An arginine on a β-strand marked one part of the site targeted on the eukaryotic small ribosomal subunit protein uS10. Its charged side chain lay beside an exposed sheet surface of leucine, isoleucine and phenylalanine, which a 69-residue helical minibinder covered with helices 1 and 3 and the loop preceding helix 3.

Target sequence: MAYVKKDKATPLEKQTVRVTISSRNPKAAESVTSTFLSRAREEKVTVRGPVRLPTRTLKITTRKTPCGNGTNTWDTFELKIYKRIMDLEAPADKVKTISGFIIDPGVHVAITIPDRS

Starting binder sequence: GEDERIERVLRRVIRAVRRNLRRSPRAARRAGYRIVDEFVEENEEFIEDLIVIAELMREIVEEIIARDQ

A model of the two together, with the target as the first chain:
Amino acid sequence: MAYVKKDKATPLEKQTVRVTISSRNPKAAESVTSTFLSRAREEKVTVRGPVRLPTRTLKITTRKTPCGNGTNTWDTFELKIYKRIMDLEAPADKVKTISGFIIDPGVHVAITIPDRS
Amino acid sequence: GEDERIERVLRRVIRAVRRNLRRSPRAARRAGYRIVDEFVEENEEFIEDLIVIAELMREIVEEIIARDQ
């Protein structure tokens, strides 16, 4: 159960928040990244990054037909997972505001708080 | 390891989508998404990479439907 309505959590105190943006589509990942940067600038939040993490590549080979009618008909899917991170120096309230936009389909955004480091 | 597991599940998704696309795009989507949801539930659901991979699999479902119908 999330305990999110705790006003005593000093939401105005700046903390480092890591935003991880992952997508199969590099243009969508860049678009969401740019939107985060623009909104962070609008909120006058210090941003470190973005940093491109190593692209994860997955290769999957499968038959083109479900019946396997005796042909050497194969399909290969190459999945690339593009990841970017950025760090925001902001109170939790502003992080919620910055992240309060409609994220492009197929882009995953994870917001984490590093353990006091 | 983990990539082999992901490949195995995605292969299963693709087969289900293509099989059910003979019926309808809606049936294909339902069949594919069910397998993705199962994959998420059977693995560590709090890991962000797992969620990203699941969303990518759903995108592949839509891509196959668009290409193969």
């Amino acid at each position: 159960m999330a305990y999110v309505k705790k006003d005593k959590a000093t939401p105005l105190e700046k903390q480092t928040v890591r935003v991880t943006i992952s997508s199969r589509n590099p243009k969508a990942a860049e678009s969401v990244t740019s939107t985060f940067l623009s909104r962070a600038r609008e909120e006058k939040v210090t941003v470190r990054g973005p940093v491109r993490l190593p692209t994860r590549t997955l290769k999957i080979t499968t038959r083109k037909t479900p019946c396997g009618n005796g042909t050497n008909t194969w399909d290969t899917f190459e999945l690339k997972i593009y990841k970017r991170i950025m760090d925001l120096e902001a109170p939790a309230d502003k992080v919620k505001t910055i992240s309060g936009f409609i994220i492009d389909p197929g882009v995953h955004v994870a917001i984490t708080i590093p353990d006091r480091s | 390891g983990e990539d082999e597991r992901i490949e195995r599940v995605l292969r299963r998704v693709i087969r289900a989508v293509r099989r059910n696309l003979r019926r309808s795009p809606r049936a294909a989507r339902r069949a594919g998404y069910r397998i993705v949801d199962e994959f998420v539930e059977e693995n560590e659901e709090f890991i962000e990479d797992l969620i990203v991979i699941a969303e990518l699999m759903r995108e592949i479902v839509e891509e196959i439907i668009a290409r193969d119908q």

None of these binders was made or assayed, and all structures and effects on binding were computed. Each mutant was compared with the parent sequence, meaning the best design up to that point. All mutations were in the binder.

## Mutant 1: I64V

Ile64, in binder helix 3, rested against target Phe77. I64V was judged neutral for predicted binding. Valine still reached the ring, suggesting that the extra carbon of isoleucine was dispensable, while binder Asp68 came close to the like-charged target Asp75. The parent sequence was retained.

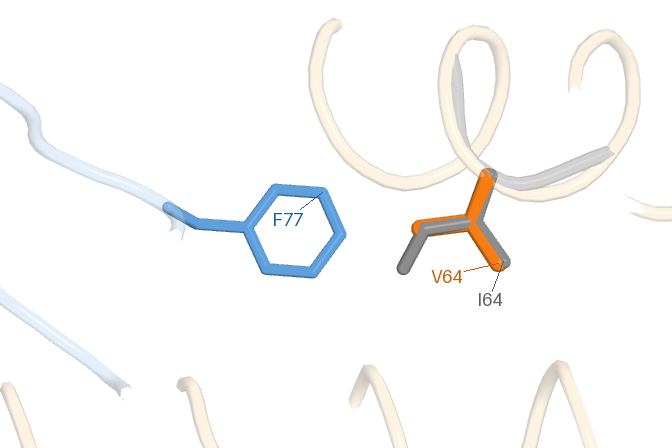
I64V beside target Phe77, with the old binder laid onto the new pose, the old side chain gray, the new one orange and the target residue blue. These views use one predicted model apiece and draw its polar contacts as dashes; only those that persist from model to model count as bonds in the text.

## Mutant 2: L10A/I51P

Leu10 in binder helix 1 contacted target Ile60 and Leu79, and Ile51 at the start of helix 3 contacted target His108. L10A/I51P was predicted to stabilize the complex and became the parent sequence. Ala10 kept only the Ile60 contact, Pro51 stayed against His108, and binder Asp49 gained packing with target Ile81 and Lys83. Proline often suits the first turn of a helix and may have positioned the adjacent loop, although neither mutation was examined alone.

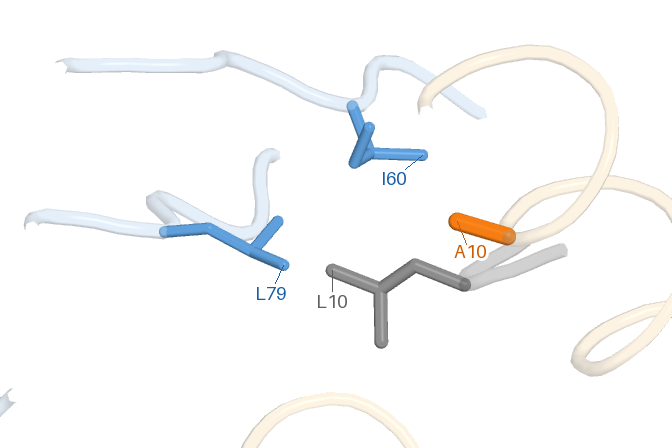
L10A with target Ile60 and Leu79.

## Mutant 3: E2I/D49E

Glu2 in binder helix 1 formed a salt bridge with target Arg56. Asp49, in the binder loop, paired with target Arg56 and Lys83 and lay against Ile81. With E2I/D49E applied, association was expected to weaken, and the pair was dropped. Glu49 preserved the aspartate's contacts, but Ile2 made no lasting contact, and binder Glu48 lost its links to Arg56 and Lys83. Either the missing charge or a loop displaced by the longer glutamate could have been responsible.

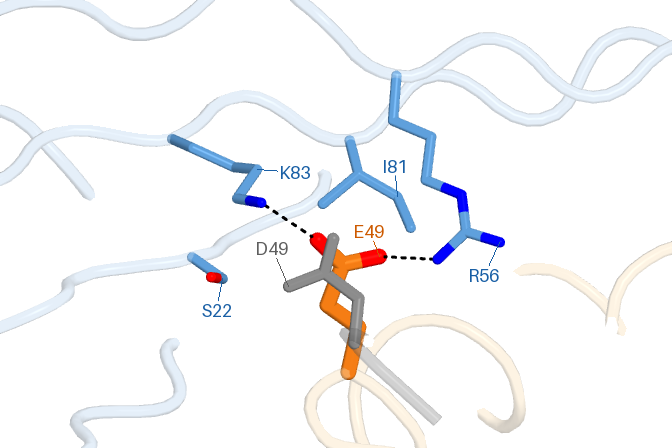
D49E with target Ser22, Arg56, Ile81 and Lys83.

## Mutant 4: E7L/F46Y

Glu7 in binder helix 1 lay against target Ile60, whereas Phe46 in the loop had no persistent target contact. The E7L/F46Y variant was predicted to keep about the affinity of the parent sequence and was not adopted. Leu7 reached target Leu58 as well as Ile60, and Tyr46 stayed out of the interface. The added packing may have been offset by the loss of a hydrogen bond from binder Arg11 to the backbone of target Thr61.

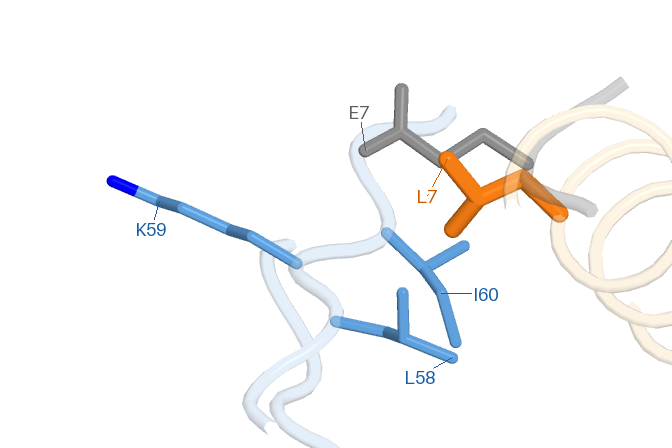
E7L with target Leu58, Lys59 and Ile60.

## Mutant 5: D49V

D49V removed the loop carboxylate that bridged target Arg56 and Lys83. Its computed effect on binding was unfavorable, so Asp49 was kept. Valine only grazed target Ser22, Arg56 and Ile81, and the backbone hydrogen bond from binder Glu48 to Arg56 disappeared. A nonpolar side chain apparently could not replace an acid between these basic residues.

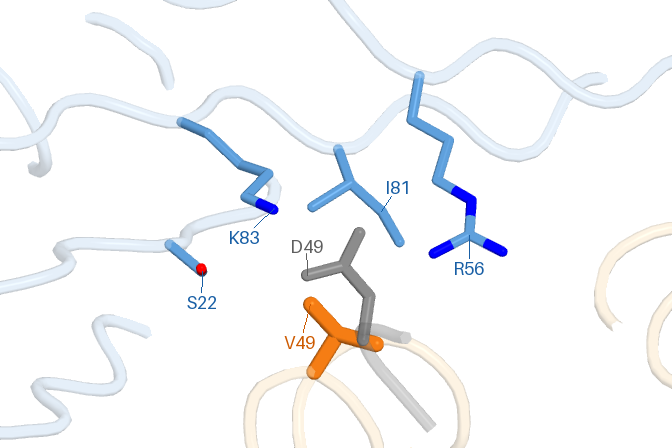
D49V with target Ser22, Arg56, Ile81 and Lys83.

## Mutant 6: E7K

E7K reversed the charge of the helix 1 glutamate that touched target Ile60. Relative to the parent sequence, this mutant was predicted to bind better, and it was carried forward. Lys7 spanned target Leu58 and Ile60, presumably through its long aliphatic stem. Leucine had reached the same residues in E7L/F46Y without a net gain, however, so these contacts did not fully explain the result.

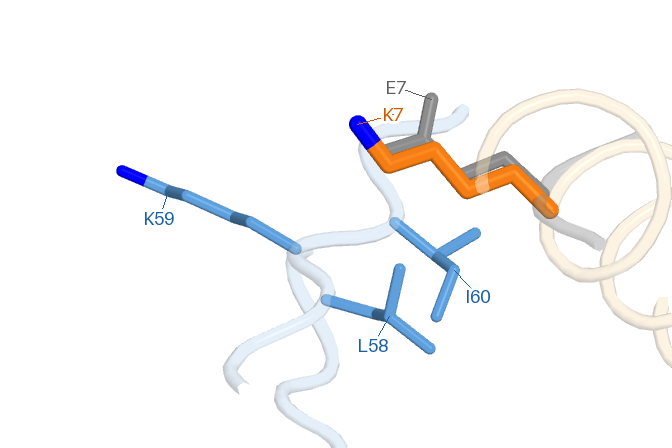
E7K with target Leu58, Lys59 and Ile60.

## Mutant 7: E63M

In the parent sequence, Glu63 of binder helix 3 leaned on target Phe77. E63M was considered neutral for modelled binding and was not retained. Methionine met the same ring, and binder Leu56 and Ile60 gained contacts with target Ile81 and Leu79, respectively. Greater hydrophobicity at position 63 seemed to offer little.

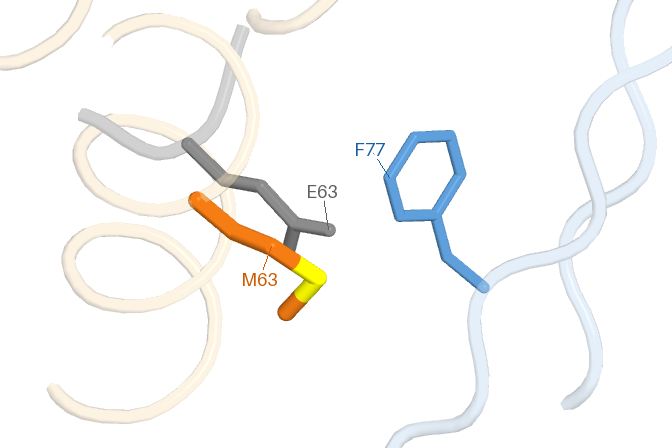
E63M with target Phe77.

## Mutant 8: R11P/D49I

Arg11 in binder helix 1 brushed target Ile60 and Thr61. Binder Asp49 by now formed a hydrogen bond with target Ser22 in addition to its salt bridges. R11P/D49I was predicted to destabilize the complex severely and was discarded. The binder could not be placed reliably, so no new contacts were assigned. Proline within a helix disrupts backbone hydrogen bonding, and isoleucine cannot form salt bridges, so both mutations may have contributed.

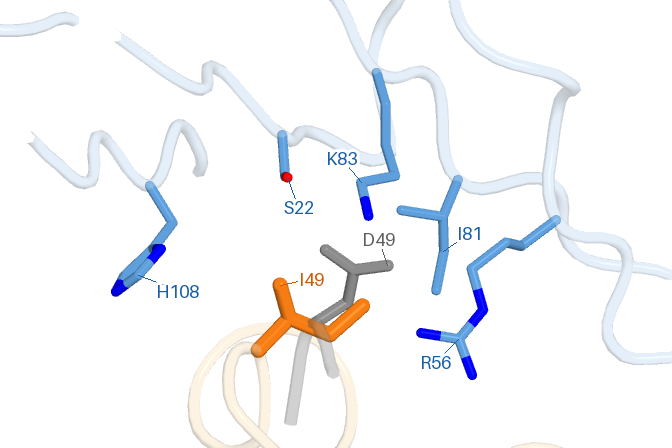
D49I with target Ser22, Arg56, Ile81, Lys83 and His108.

## Mutant 9: E48N

Glu48 in the binder loop made a backbone hydrogen bond to target Arg56 and a salt bridge with target Lys83. When E48N was introduced, binding was expected to persist largely unchanged, and the parent sequence stood. Asparagine kept the hydrogen bond but gave up the salt bridge. The charge at position 48 therefore appeared less important than that at position 49.

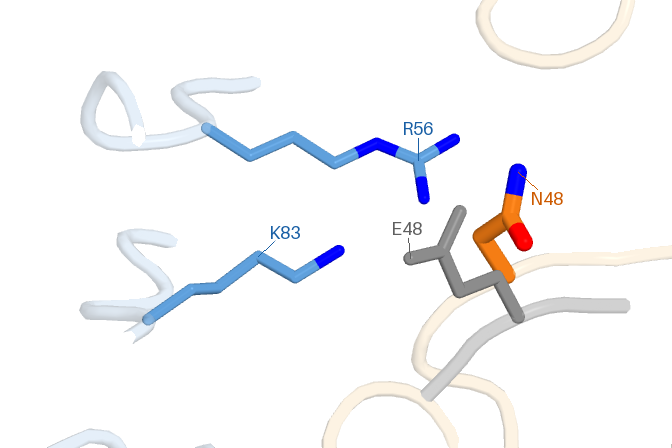
E48N with target Arg56 and Lys83.

## Mutant 10: D3L

Asp3 in binder helix 1 paired with target Arg56 and touched target Leu58. The D3L variant was predicted to lose affinity and was set aside. Leucine maintained the Leu58 contact without the salt bridge. Contacts between binder Lys7 and target Ile60, and between binder Glu55 and target Arg24, also lapsed. The ion pair probably helped to secure this end of the helix.

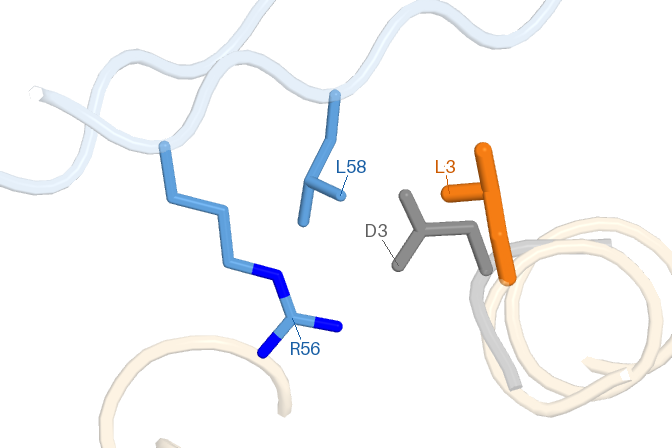
D3L with target Arg56 and Leu58.

## Mutant 11: D49K

D49K placed a positive charge where the loop aspartate had engaged target Ser22, Arg56, Ile81 and Lys83. The computed effect on binding was strongly unfavorable, and the mutation was rejected. No dependable bound arrangement emerged. Repulsion from Arg56 and Lys83, on top of the lost salt bridges, would account for a penalty larger than that of valine.

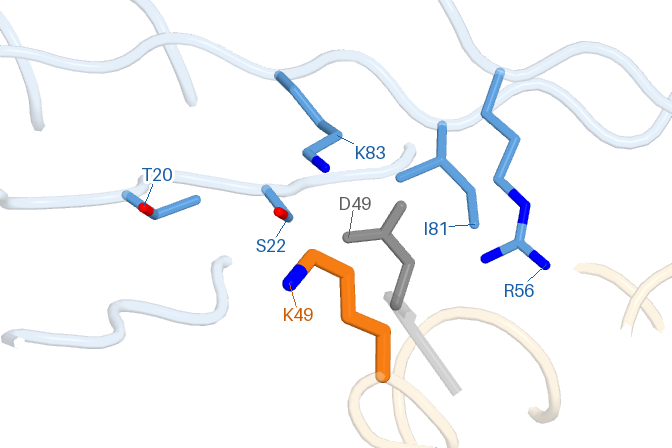
D49K with target Thr20, Ser22, Arg56, Ile81 and Lys83.

## Mutant 12: E44R

Glu44, earlier in the binder loop, had no consistent partner on the target. Compared with the parent sequence, E44R was predicted to bind about equally well and was not taken forward. Arg44 likewise found no partner, which probably explained why charge reversal was tolerated here.

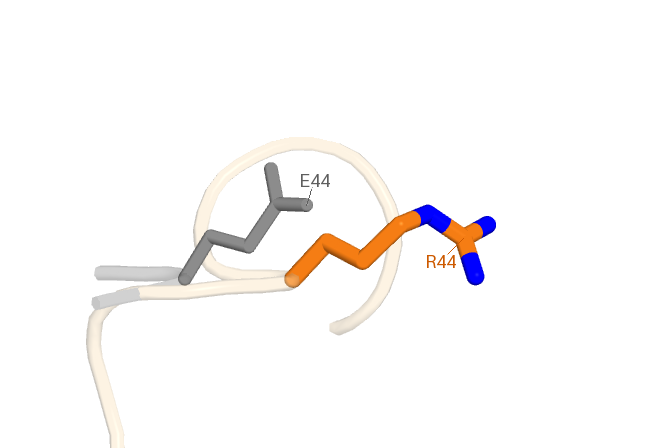
E44R, with no target residue near enough to be drawn.

## Mutant 13: I14S/E63W

Ile14 in binder helix 1 contacted target Thr62 and Phe77, and binder Glu63 also met Phe77. I14S/E63W was judged a setback for predicted binding, and neither mutation was kept. Ser14 retained only Thr62, while Trp63 lay against target Asp75 and Phe77. Binder Lys7, Ile53 and Glu55 also lost contacts. Removing a hydrophobic partner from Phe77 was a plausible cause, but its effect could not be separated from that of the bulky tryptophan.

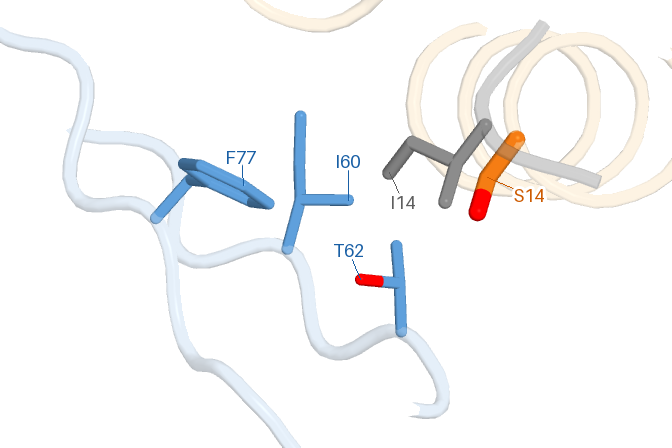
I14S with target Ile60, Thr62 and Phe77.

## Mutant 14: L56Y

Leu56 in binder helix 3 sat against target Arg24 and Leu79. L56Y stabilized the modelled complex and entered the parent sequence. Tyrosine kept both contacts, extended to target Glu78 and formed a hydrogen bond with its backbone. A ring tipped with a hydroxyl can cover a sheet while satisfying an exposed backbone group, which likely outweighed the packing that binder Glu55 and Glu59 lost with Arg24.

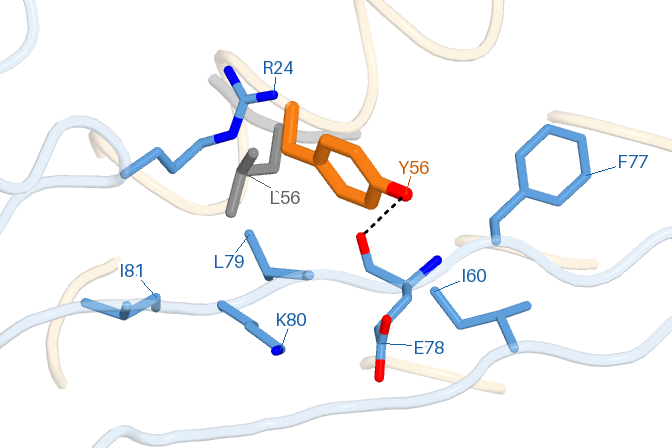
L56Y with target Arg24, Ile60, Phe77, Glu78, Leu79, Lys80 and Ile81.

## Mutant 15: A10L/E63R

Binder Ala10 touched target Ile60, and binder Glu63 now only skimmed target Phe77. With A10L/E63R, which restored the original leucine, association was expected to strengthen, and both mutations were adopted. Leu10 and Arg63 had the same partners as their predecessors. Elsewhere, binder Arg11 settled against target Ile60, and binder Arg18 gained a hydrogen bond to target Thr62 as Ile14 lost touch with it. A small adjustment of helix 1 may have helped, but the gain could not be assigned to either mutation.

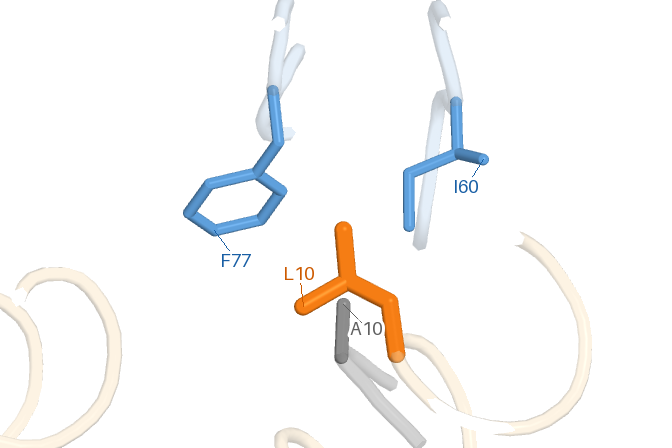
A10L with target Ile60 and Phe77.

## Mutant 16: E2I/K7E

Binder Glu2 paired with target Arg56, and binder Lys7 lay across target Leu58 and Ile60. Relative to the parent sequence, E2I/K7E was predicted to bind far worse and was discarded. Ile2 made only marginal contact with Arg56, as did Glu7 with target Lys59 and Ile60, and binder Arg18 lost its hydrogen bond to target Thr62. Undoing E7K probably compounded the loss of the salt bridge, although E2I was never examined alone.

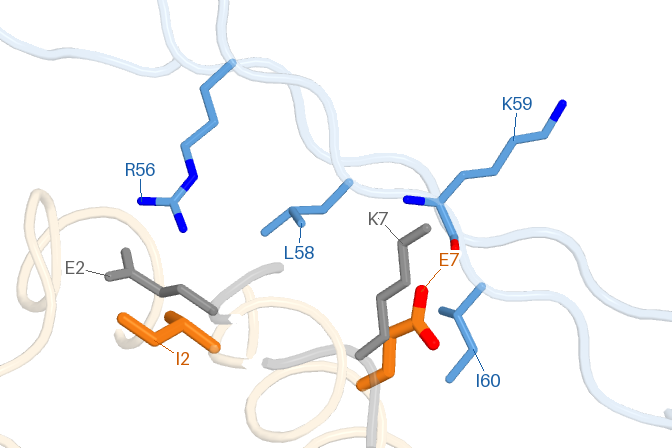
E2I/K7E with target Arg56, Leu58, Lys59 and Ile60.

## Final design and target preferences

Mutant 15 was the best design overall. It differed from the start by E7K/I51P/L56Y/E63R and was predicted to bind far better, with a confidently modelled interface.

Final binder sequence: GEDERIKRVLRRVIRAVRRNLRRSPRAARRAGYRIVDEFVEENEEFIEDLPVIAEYMREIVERIIARDQ

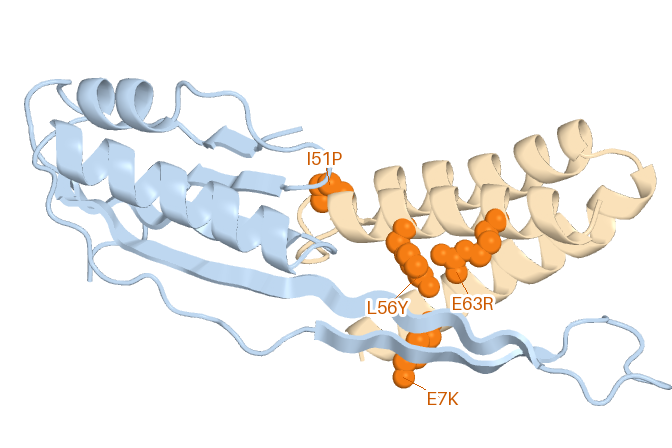
The whole final complex, with the target pale blue, the binder pale orange and the side chains that differ from the start as orange spheres.

The predictions favored acidic side chains around target Arg56 and Lys83. The clearest case was binder Asp49, which bridged both, followed by Asp3 and, less certainly, Glu2. Along helix 1, binder Ile6, Lys7 and Leu10 covered target Leu58 and Ile60, with lysine preferred to glutamate at position 7. Binder Ile14, Ile60 and Ile64 supplied hydrophobic partners for target Phe77, while binder Arg18 and Arg67 paired with target Asp75. Early in helix 3, binder Pro51 met target His108 and Val52 met target Ile81, and tyrosine was favored at position 56, where it combined packing with a hydrogen bond to the target backbone.

Binder positions 44, 48 and 64 tolerated the substitutions tried, and position 63 showed no clear preference. The predictions argued against nonpolar or basic residues at position 49 and against removing the acids from the start of helix 1. On the weaker evidence of paired mutations, they also disfavored proline within that helix and a small polar residue at position 14.